Researcher: The target is competence protein ComFB: MVFNFEQVHNYYERLVFEEVAGRARAHPSFTADMLADVACVALNRLPARYVRHDVDMMFYLTEQERQAIELSLEEVLQFAFGFVGARAAKQVA
The starting binder is a nanobody, numbered sequentially along its chain: QLQLVESGGGLVQAGGSMRLSCAASRNIADDEMGWHRQAPGKQRELVAKILSGLIAYADSVKGRFTISRDNTKNTVYLQMNSLKVEDTAVYYCAASKIYWLRYYWGQGTQVTVSS

This is the structural model for those sequences.
């Protein structure tokens, strides 16, 4: 029997990648490698949530659940950008 | 980047019907499209949404409202039947990508249901 695990992924991966990409304009001094580091820091601060079918899950989120996810993403992304930025500034300054 | 323009709102008597339209500035076949409404002094609430073959309605409108879309015209519709005074609100068209939690919003169209 051949197993197919291609559908298994962390629920937060795409959400974090889209959020980092959307905020990159506000951080023009961040390199592509720094933005990838931001994504790593953010994902490591979010709970592990592996799913197969996130389209159906996301569609059926209540508005309250959607808002809670937005707040969590905001918090971890603010931290992640600050952390990566502060580390880079120490190396320059 | 995505513009949404609502139309079709206005004044209607209770028990009547009205159809809202939302024209999008680009292809929306892969977007989650929806209608939200905000009555005076209340929070904005979801009315209906559509993504591919998935459709969901707020309990307060089930059986009375129908969401649909025409991808060849990049347009989403809300057919509202058996209107009640409590349906009075500004109705907003919303669009989101499946991996983007933020909405693109239209400017809104007023629907007023008189008794």
């Amino acid at each position: 029997m051949v197993f197919n695990f291609e559908q298994v992924h962390n629920y937060y991966e795409r959400l974090v990648f889209e959020e980092v990409a959307g905020r990159a304009r506000a951080h023009p001094s961040f390199t592509a490698d720094m933005l990838a580091d931001v994504a790593c820091v953010a994902l490591n601060r979010l709970p592990a949530r592996y799913v197969r079918h996130d389209v159906d899950m996301m569609f059926y989120l209540t508005e309250q659940e959607r808002q809670a996810i937005e707040l969590s993403l905001e918090e971890v992304l603010q931290f992640a950008f600050g952390f990566v930025g502060a580390r880079a500034a120490k190396q320059v300054a | 980047q995505l513009q949404l323009v609502e139309s079709g709102g206005g004044l209607v008597q209770a028990g009547g019907s009205m159809r809202l339209s939302c024209a999008a500035s680009r292809n929306i076949a892969d977007d989650e499209m929806g209608w939200h409404r905000q009555a005076p002094g209340k929070q904005r609430e979801l009315v209906a949404k559509i993504l591919s073959g998935l459709i969901a309605y707020a309990d307060s409108v089930k059986g009375r409202f129908t969401i649909s879309r025409d991808n060849t015209k990049n347009t989403v519709y809300l057919q509202m039947n058996s209107l009640k005074v409590e349906d009075t609100a500004v109705y907003y068209c919303a669009a989101s990508k499946i991996y983007w939690l933020r909405y693109y919003w239209g400017q809104g169209t007023q629907v007023t249901v008189s008794s």
What is the site like?

Modeller: It is mostly helical. The target offers hydrophobic residues such as Leu15, Val55, Met58, Phe59 and Leu73, among acidic ones such as Glu19, Asp54, Asp56, Glu63 and Glu70, and the basic Arg14, Arg23 and Arg66. All structures and binding effects here are computed, not measured.

Researcher: Each trial alters the baseline, the best design so far. What happens to binding with Ile55 to Leu in CDR2 and Tyr103 to Leu in CDR3?

Modeller: It likely goes down. Neither the start nor the variant has a reliable pose, so contacts cannot explain the drop.

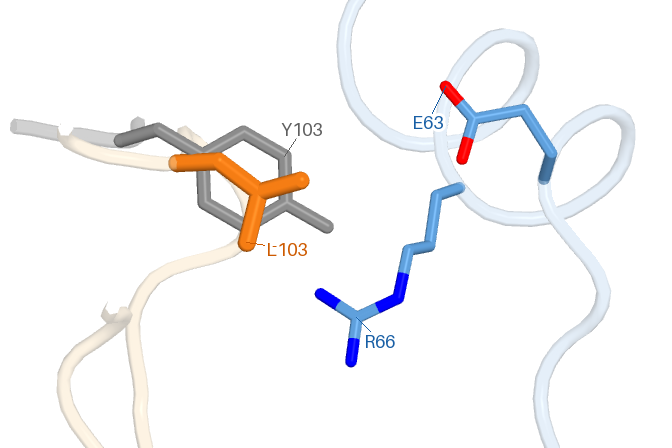
Tyr103 to Leu, with the old side chain gray, the new one orange, and target Glu63 and Arg66 blue. Throughout, dashed lines are the polar contacts of just the one model drawn; only those that persist from model to model count as bonds in the text.

Researcher: Would Leu54 to Ile, in CDR2, hurt binding?

Modeller: Yes, it's predicted to hurt. Isoleucine branches closer to the backbone, but the pose is too uncertain to say whether that matters.

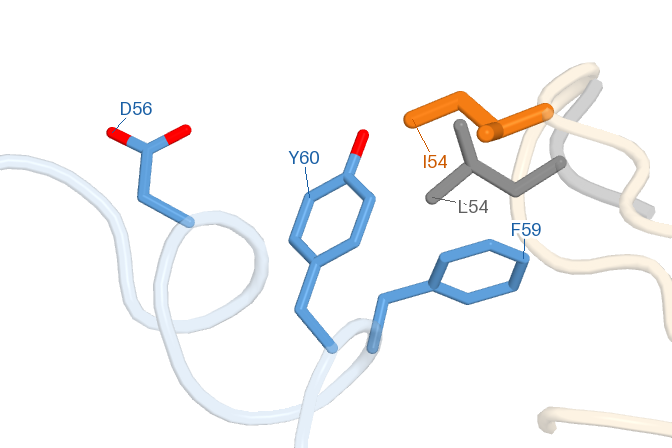
Leu54 to Ile, with target Asp56, Phe59 and Tyr60.

Researcher: Is Leu54 to Val, with Tyr99 to Ser in CDR3, likely to harm the interaction?

Modeller: Yes, it likely does. Both side chains shrink, but with no dependable placement I cannot identify any lost contact.

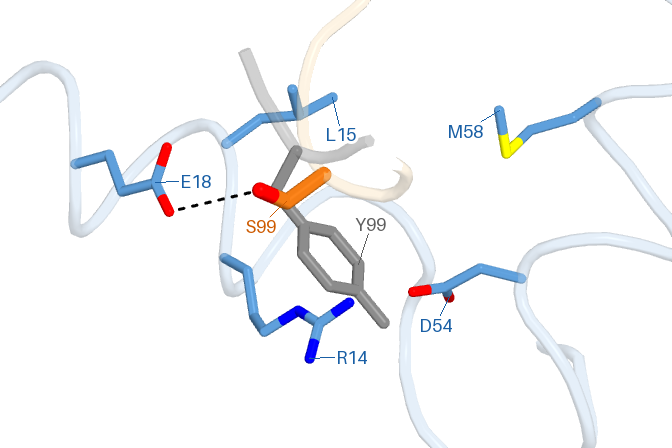
Tyr99 to Ser, with target Arg14, Leu15, Glu18, Asp54 and Met58.

Researcher: Does Lys49 to Phe, in CDR2, make the binder stickier?

Modeller: No, it is expected to be less sticky. An aromatic ring replaces a flexible, positive side chain, and how the binder sits remains unresolved.

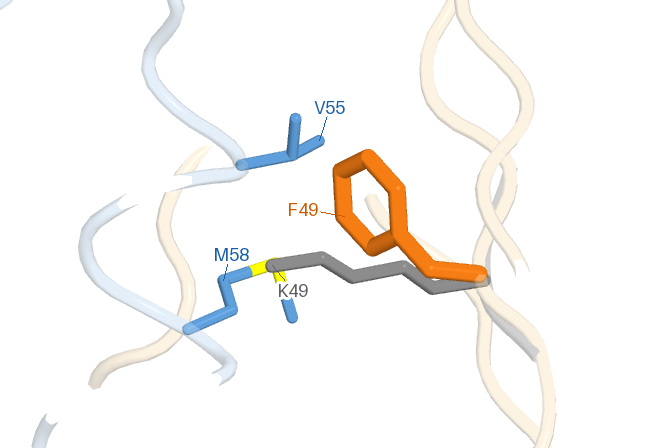
Lys49 to Phe, with the old binder laid onto the new pose beside target Val55 and Met58.

Researcher: Is the Tyr103 to Ile variant a poorer binder than the baseline?

Modeller: Yes, it is predicted to be poorer. A branched aliphatic side chain seems a poor replacement for tyrosine here, though no trustworthy pose shows why.

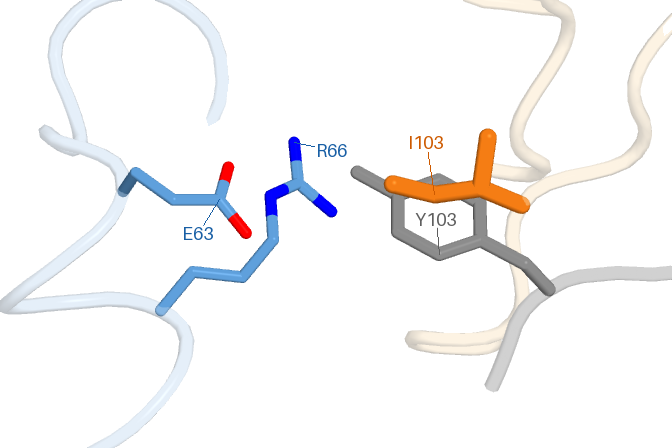
Tyr103 to Ile, with target Glu63 and Arg66.

Researcher: What happens to binding with Arg102 to Lys, in CDR3?

Modeller: It likely stays put. Lysine preserves the positive charge and only grazes target Arg66 and Glu70. The substitution is not kept.

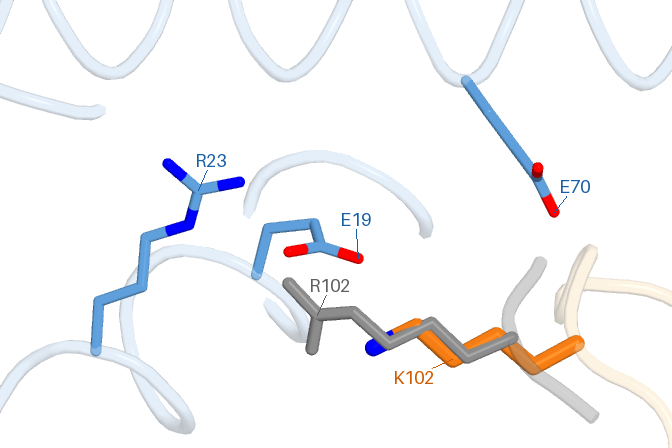
Arg102 to Lys, with target Glu19, Arg23 and Glu70.

Researcher: Would Tyr103 to Glu weaken the binder's hold?

Modeller: Yes, it's predicted to. A negative charge may be unwelcome here, but the uncertain placement offers no contacts to confirm that.

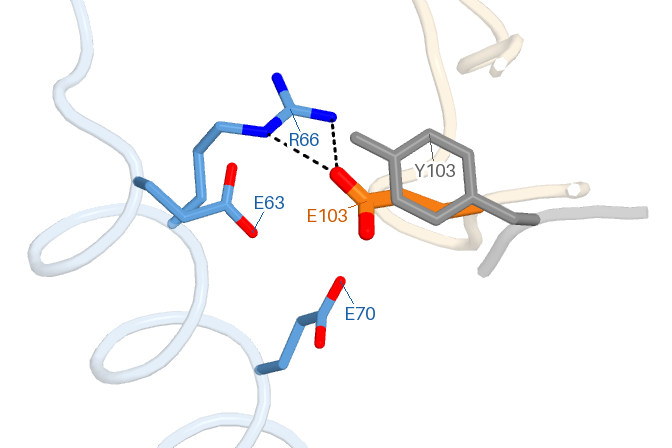
Tyr103 to Glu, with target Glu63, Arg66 and Glu70.

Researcher: Is Leu51 to Ile in CDR2, with Arg102 to Tyr, likely to hurt the interaction?

Modeller: Yes, it likely hurts. One substitution moves a branch and the other removes a charge, and there is no reliable pose to interpret either. The start remains the baseline.

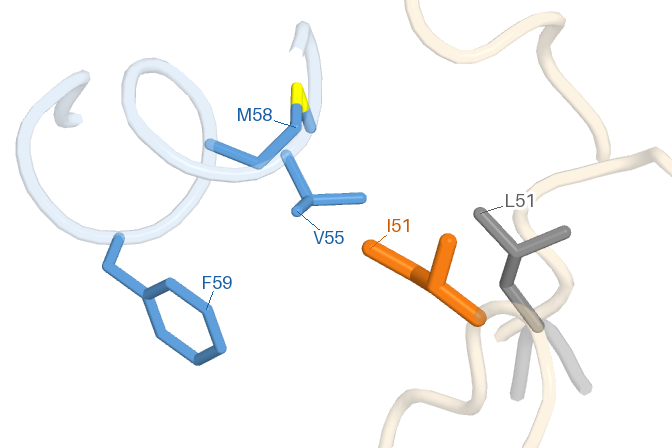
Leu51 to Ile, with target Val55, Met58 and Phe59.

Researcher: Does Tyr103 to Arg make the binder stickier?

Modeller: Yes, it is predicted to be stickier, and it becomes the baseline. The binder now has a defined pose, in which Arg103 forms a salt bridge with target Glu63 and packs against target Arg66 despite their like charges. Leucine, isoleucine and glutamate cannot make that bridge, which suggests that a long, positive side chain suits this spot.

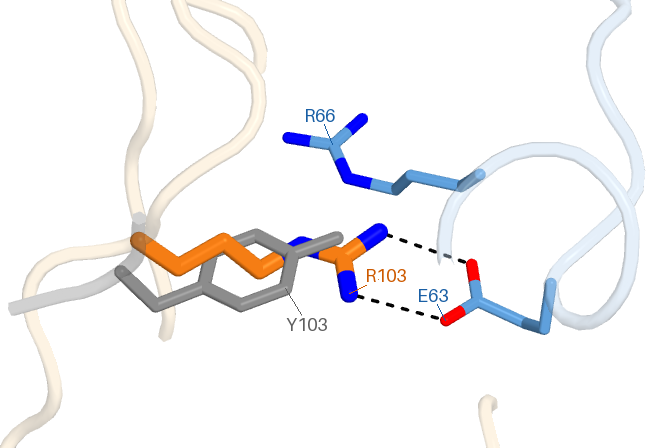
Tyr103 to Arg, with target Glu63 and Arg66.

Researcher: Is the Arg103 to Trp variant a poorer binder than this baseline?

Modeller: Yes, it is modelled as poorer, so arginine stays. Tryptophan lies against target Glu63 and Arg66, but offers Glu63 a hydrogen bond in place of the salt bridge, which may account for the drop. Other contacts shift too: binder Glu32 gains packing with target Met58, while binder Leu46 leaves target Glu63 and binder Trp100 loses its backbone hydrogen bond to target Arg66.

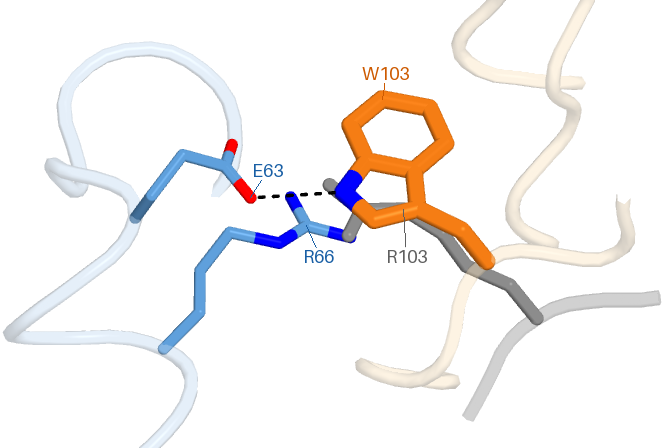
Arg103 to Trp, with target Glu63 and Arg66.

Researcher: What happens to binding with Ile98 to Phe, in CDR3?

Modeller: It likely stays about the same. Isoleucine rests against target Val55 and Met58, whereas the larger ring meets target Arg14 and Asp54. One patch of packing seems to be traded for another, and the baseline keeps Ile98.

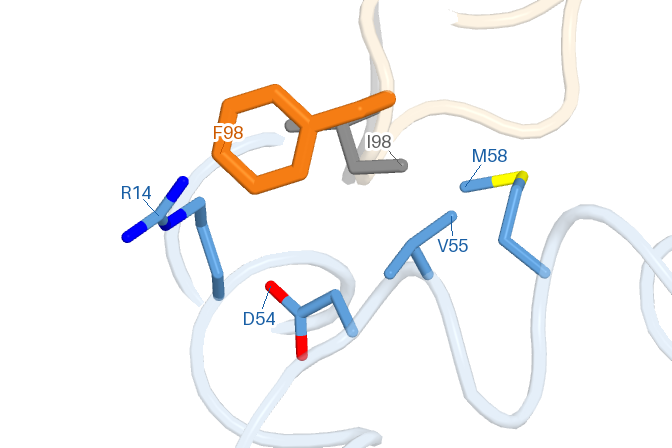
Ile98 to Phe, with target Arg14, Asp54, Val55 and Met58.

Researcher: Would Ser96 to Gln and Arg102 to Lys, both in CDR3, hurt binding?

Modeller: No, there is likely no real effect, and neither is kept. Gln96 retains serine's hydrogen bond to target Arg66 and adds packing with target Met58. Lys102 merely brushes target Arg66, giving up arginine's salt bridges to target Glu19 and Glu74 but escaping the like charge of target Arg23. Binder Glu32 also trades its bridge to target Arg66 for contact with Met58. Gains and losses may cancel.

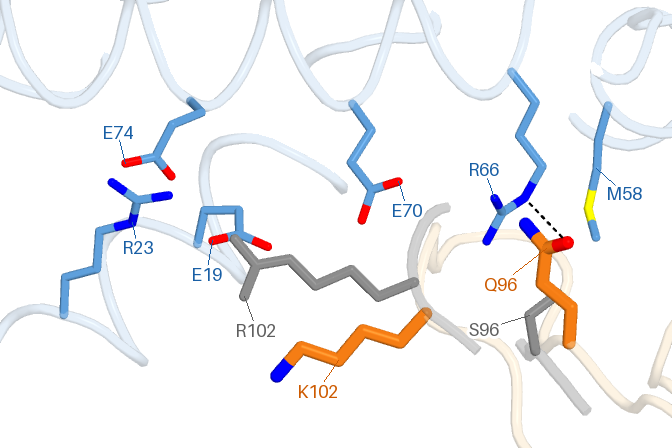
Arg102 to Lys and Ser96 to Gln, with target Glu19, Arg23, Met58, Arg66, Glu70 and Glu74.

Researcher: Are Lys49 to Met and Arg102 to Ala together likely to hurt the interaction?

Modeller: Yes, they likely hurt it severely, and the baseline stands. Lys49 normally packs against target Phe59 and hydrogen-bonds to the backbone of target Phe59 and Leu61, while Arg102 supplies its salt bridges. Methionine and alanine cannot reproduce those polar contacts, and the variant has no reliable pose. Either substitution, or both, could be responsible.

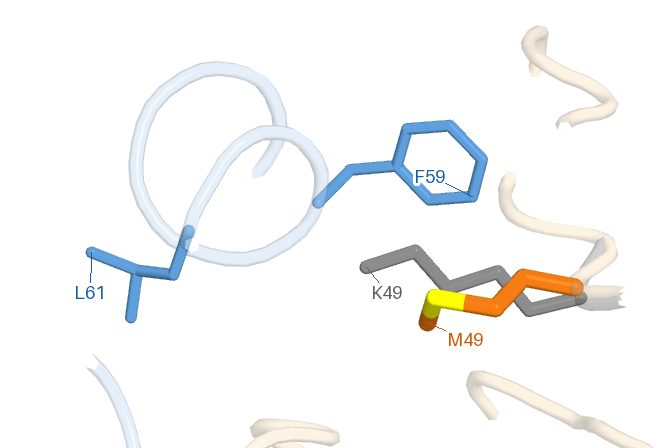
Lys49 to Met, with the variant laid onto the earlier design's pose beside target Phe59 and Leu61.

Researcher: Do Tyr99 to His and Trp100 to Ser, in CDR3, make the binder stickier?

Modeller: Yes, it is expected to be stickier, and both carry forward. Histidine keeps tyrosine's packing against target Arg14 and Asp54 and adds hydrogen bonds to both. Ser100 gives up tryptophan's packing with target Glu18 and its backbone hydrogen bond to target Arg66, and only skims the surface. Binder Arg102 loses its bridge to target Glu19 along with its proximity to target Arg23. The small polar ring at 99 may suit its charged neighbours, but its contribution is not isolated.

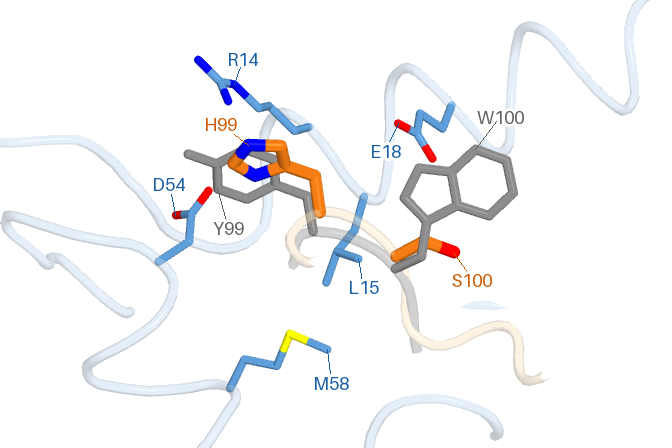
Tyr99 to His and Trp100 to Ser, with target Arg14, Leu15, Glu18, Asp54 and Met58.

Researcher: Does Leu101 to Glu, in CDR3, give a poorer binder than the baseline?

Modeller: Yes, a poorer one in the prediction, so it is dropped. Leucine contacts target Leu15, Arg66, Ile69 and Glu70, with a backbone hydrogen bond to Arg66. Glutamate lies against target Leu15, Glu70 and Leu73, placing a negative charge beside hydrophobic residues and another acid, which is probably costly. Binder His99 also loses its hydrogen bond to target Arg14.

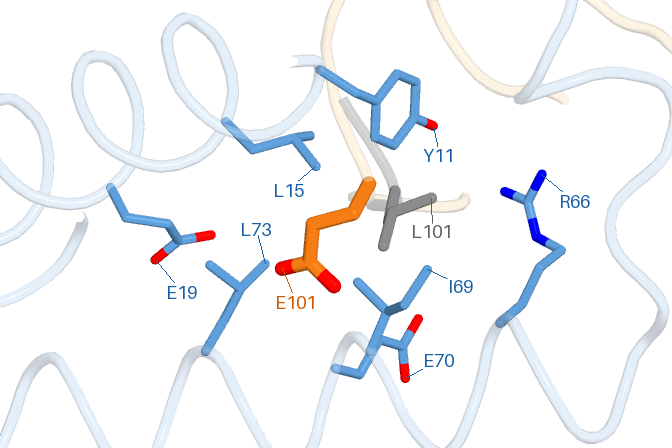
Leu101 to Glu, with target residues including Leu15, Arg66, Ile69, Glu70 and Leu73.

Researcher: What happens to binding with His99 to Phe and Leu101 to Thr?

Modeller: It likely goes down, leaving the baseline unchanged. Phenylalanine still packs against target Arg14 and Asp54, but its ring lacks histidine's hydrogen bonds. The smaller, more polar threonine retains only the contact with target Glu70. Both losses could contribute.

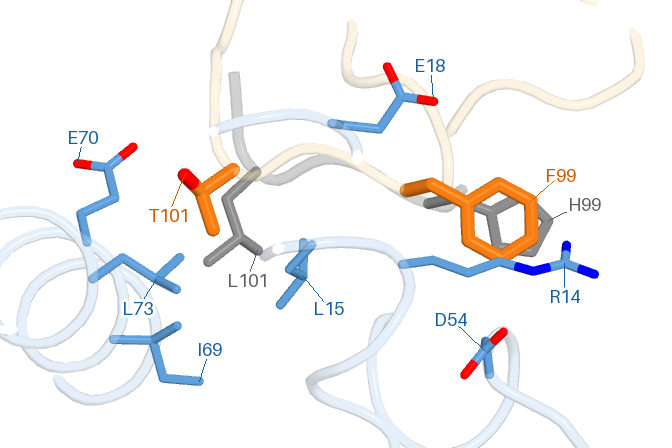
Leu101 to Thr and His99 to Phe, with target residues including Arg14, Leu15, Asp54 and Glu70.

Researcher: Would Ser96 to Gln with Leu101 to Ile hurt binding?

Modeller: No, the pair is predicted to help, and both join the baseline. Gln96 again adds target Met58 while keeping the hydrogen bond to target Arg66. Ile101 leaves target Arg66 and Ile69, keeps Leu15 and Glu70, and reaches Glu19 and Leu73. Unlike glutamate or threonine, it preserves hydrophobic bulk, which may suit those leucines. Gln96 also appears in the earlier neutral pair, but neither substitution is tried alone, so neither gets sole credit.

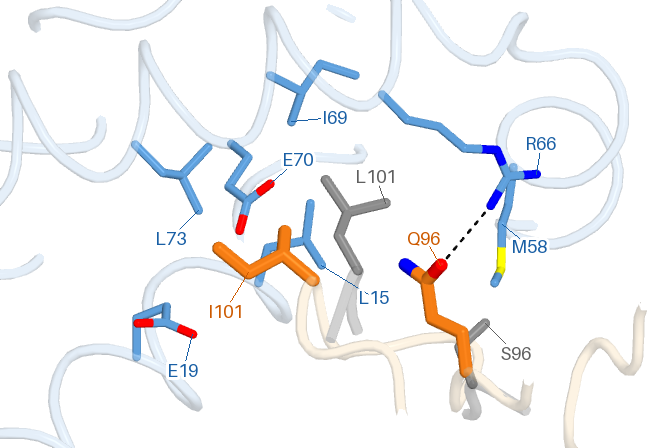
Leu101 to Ile and Ser96 to Gln, with target residues including Leu15, Glu19, Met58, Arg66, Glu70 and Leu73.

Researcher: Is Leu54 to Lys likely to hurt the interaction?

Modeller: No, it is expected to help, and it is kept. Leucine packs only against target Phe59. Lysine maintains that contact and adds a salt bridge to target Asp56, plausibly because it combines a hydrocarbon stem with a charged tip, which isoleucine and valine lack. Binder Leu51 also gains contact with target Met58. Meanwhile, target Arg66 loses its bridge to binder Glu32 and its hydrogen bond to binder Gln96, but is no longer near the like charge of binder Lys49.

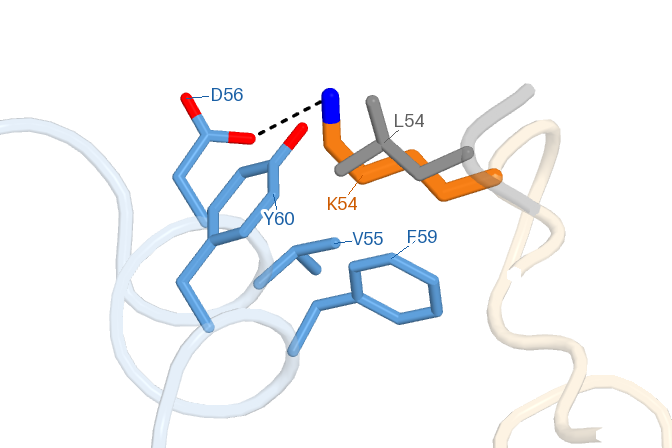
Leu54 to Lys, with target Val55, Asp56, Phe59 and Tyr60.

Researcher: Which design is best overall?

Modeller: The one carrying Leu54 to Lys, Ser96 to Gln, Tyr99 to His, Trp100 to Ser, Leu101 to Ile and Tyr103 to Arg. It is predicted to bind far better than the start, with a confidently modelled interface. Its sequence is: QLQLVESGGGLVQAGGSMRLSCAASRNIADDEMGWHRQAPGKQRELVAKILSGKIAYADSVKGRFTISRDNTKNTVYLQMNSLKVEDTAVYYCAAQKIHSIRRYWGQGTQVTVSS

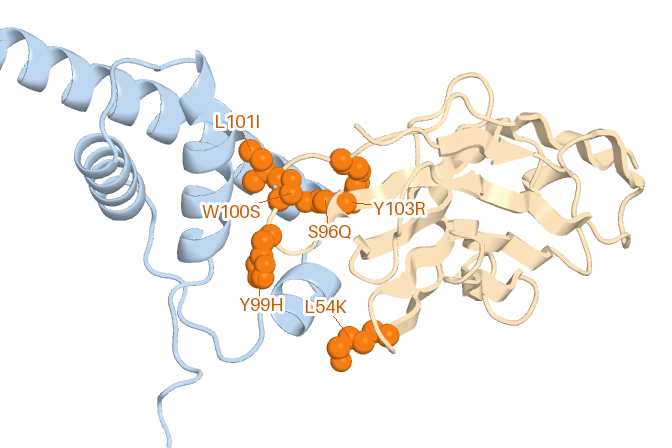
The whole final complex, with the target pale blue, the binder pale orange, and side chains that differ from the start as orange spheres.

Researcher: What does this target want from a binder?

Modeller: The predictions favor long, positive side chains facing its acids. The clearest cases, each supported by a single substitution, are binder Arg103 at target Glu63 and binder Lys54 at target Asp56. Binder Arg102 also bridges to target Glu19 in the final model, though lysine seems tolerated there.

They also favor hydrophobic packing: binder Leu51 and Ile98 over target Val55 and Met58, and binder Ile101 against target Leu15 and Leu73. Polar residues complete the interface, with binder Lys49 bonding to the backbone of target Phe59, binder His99 bonding to target Asp54, and binder Gln96 resting on target Met58. The gains at binder positions 96, 99, 100 and 101 come in pairs, so their individual value is less certain.

In the binder, the predictions argue against glutamate at 101 or 103, isoleucine or tryptophan at 103, isoleucine at 54 and phenylalanine at 49, and most strongly against removing the positive side chains at 49 and 102 together.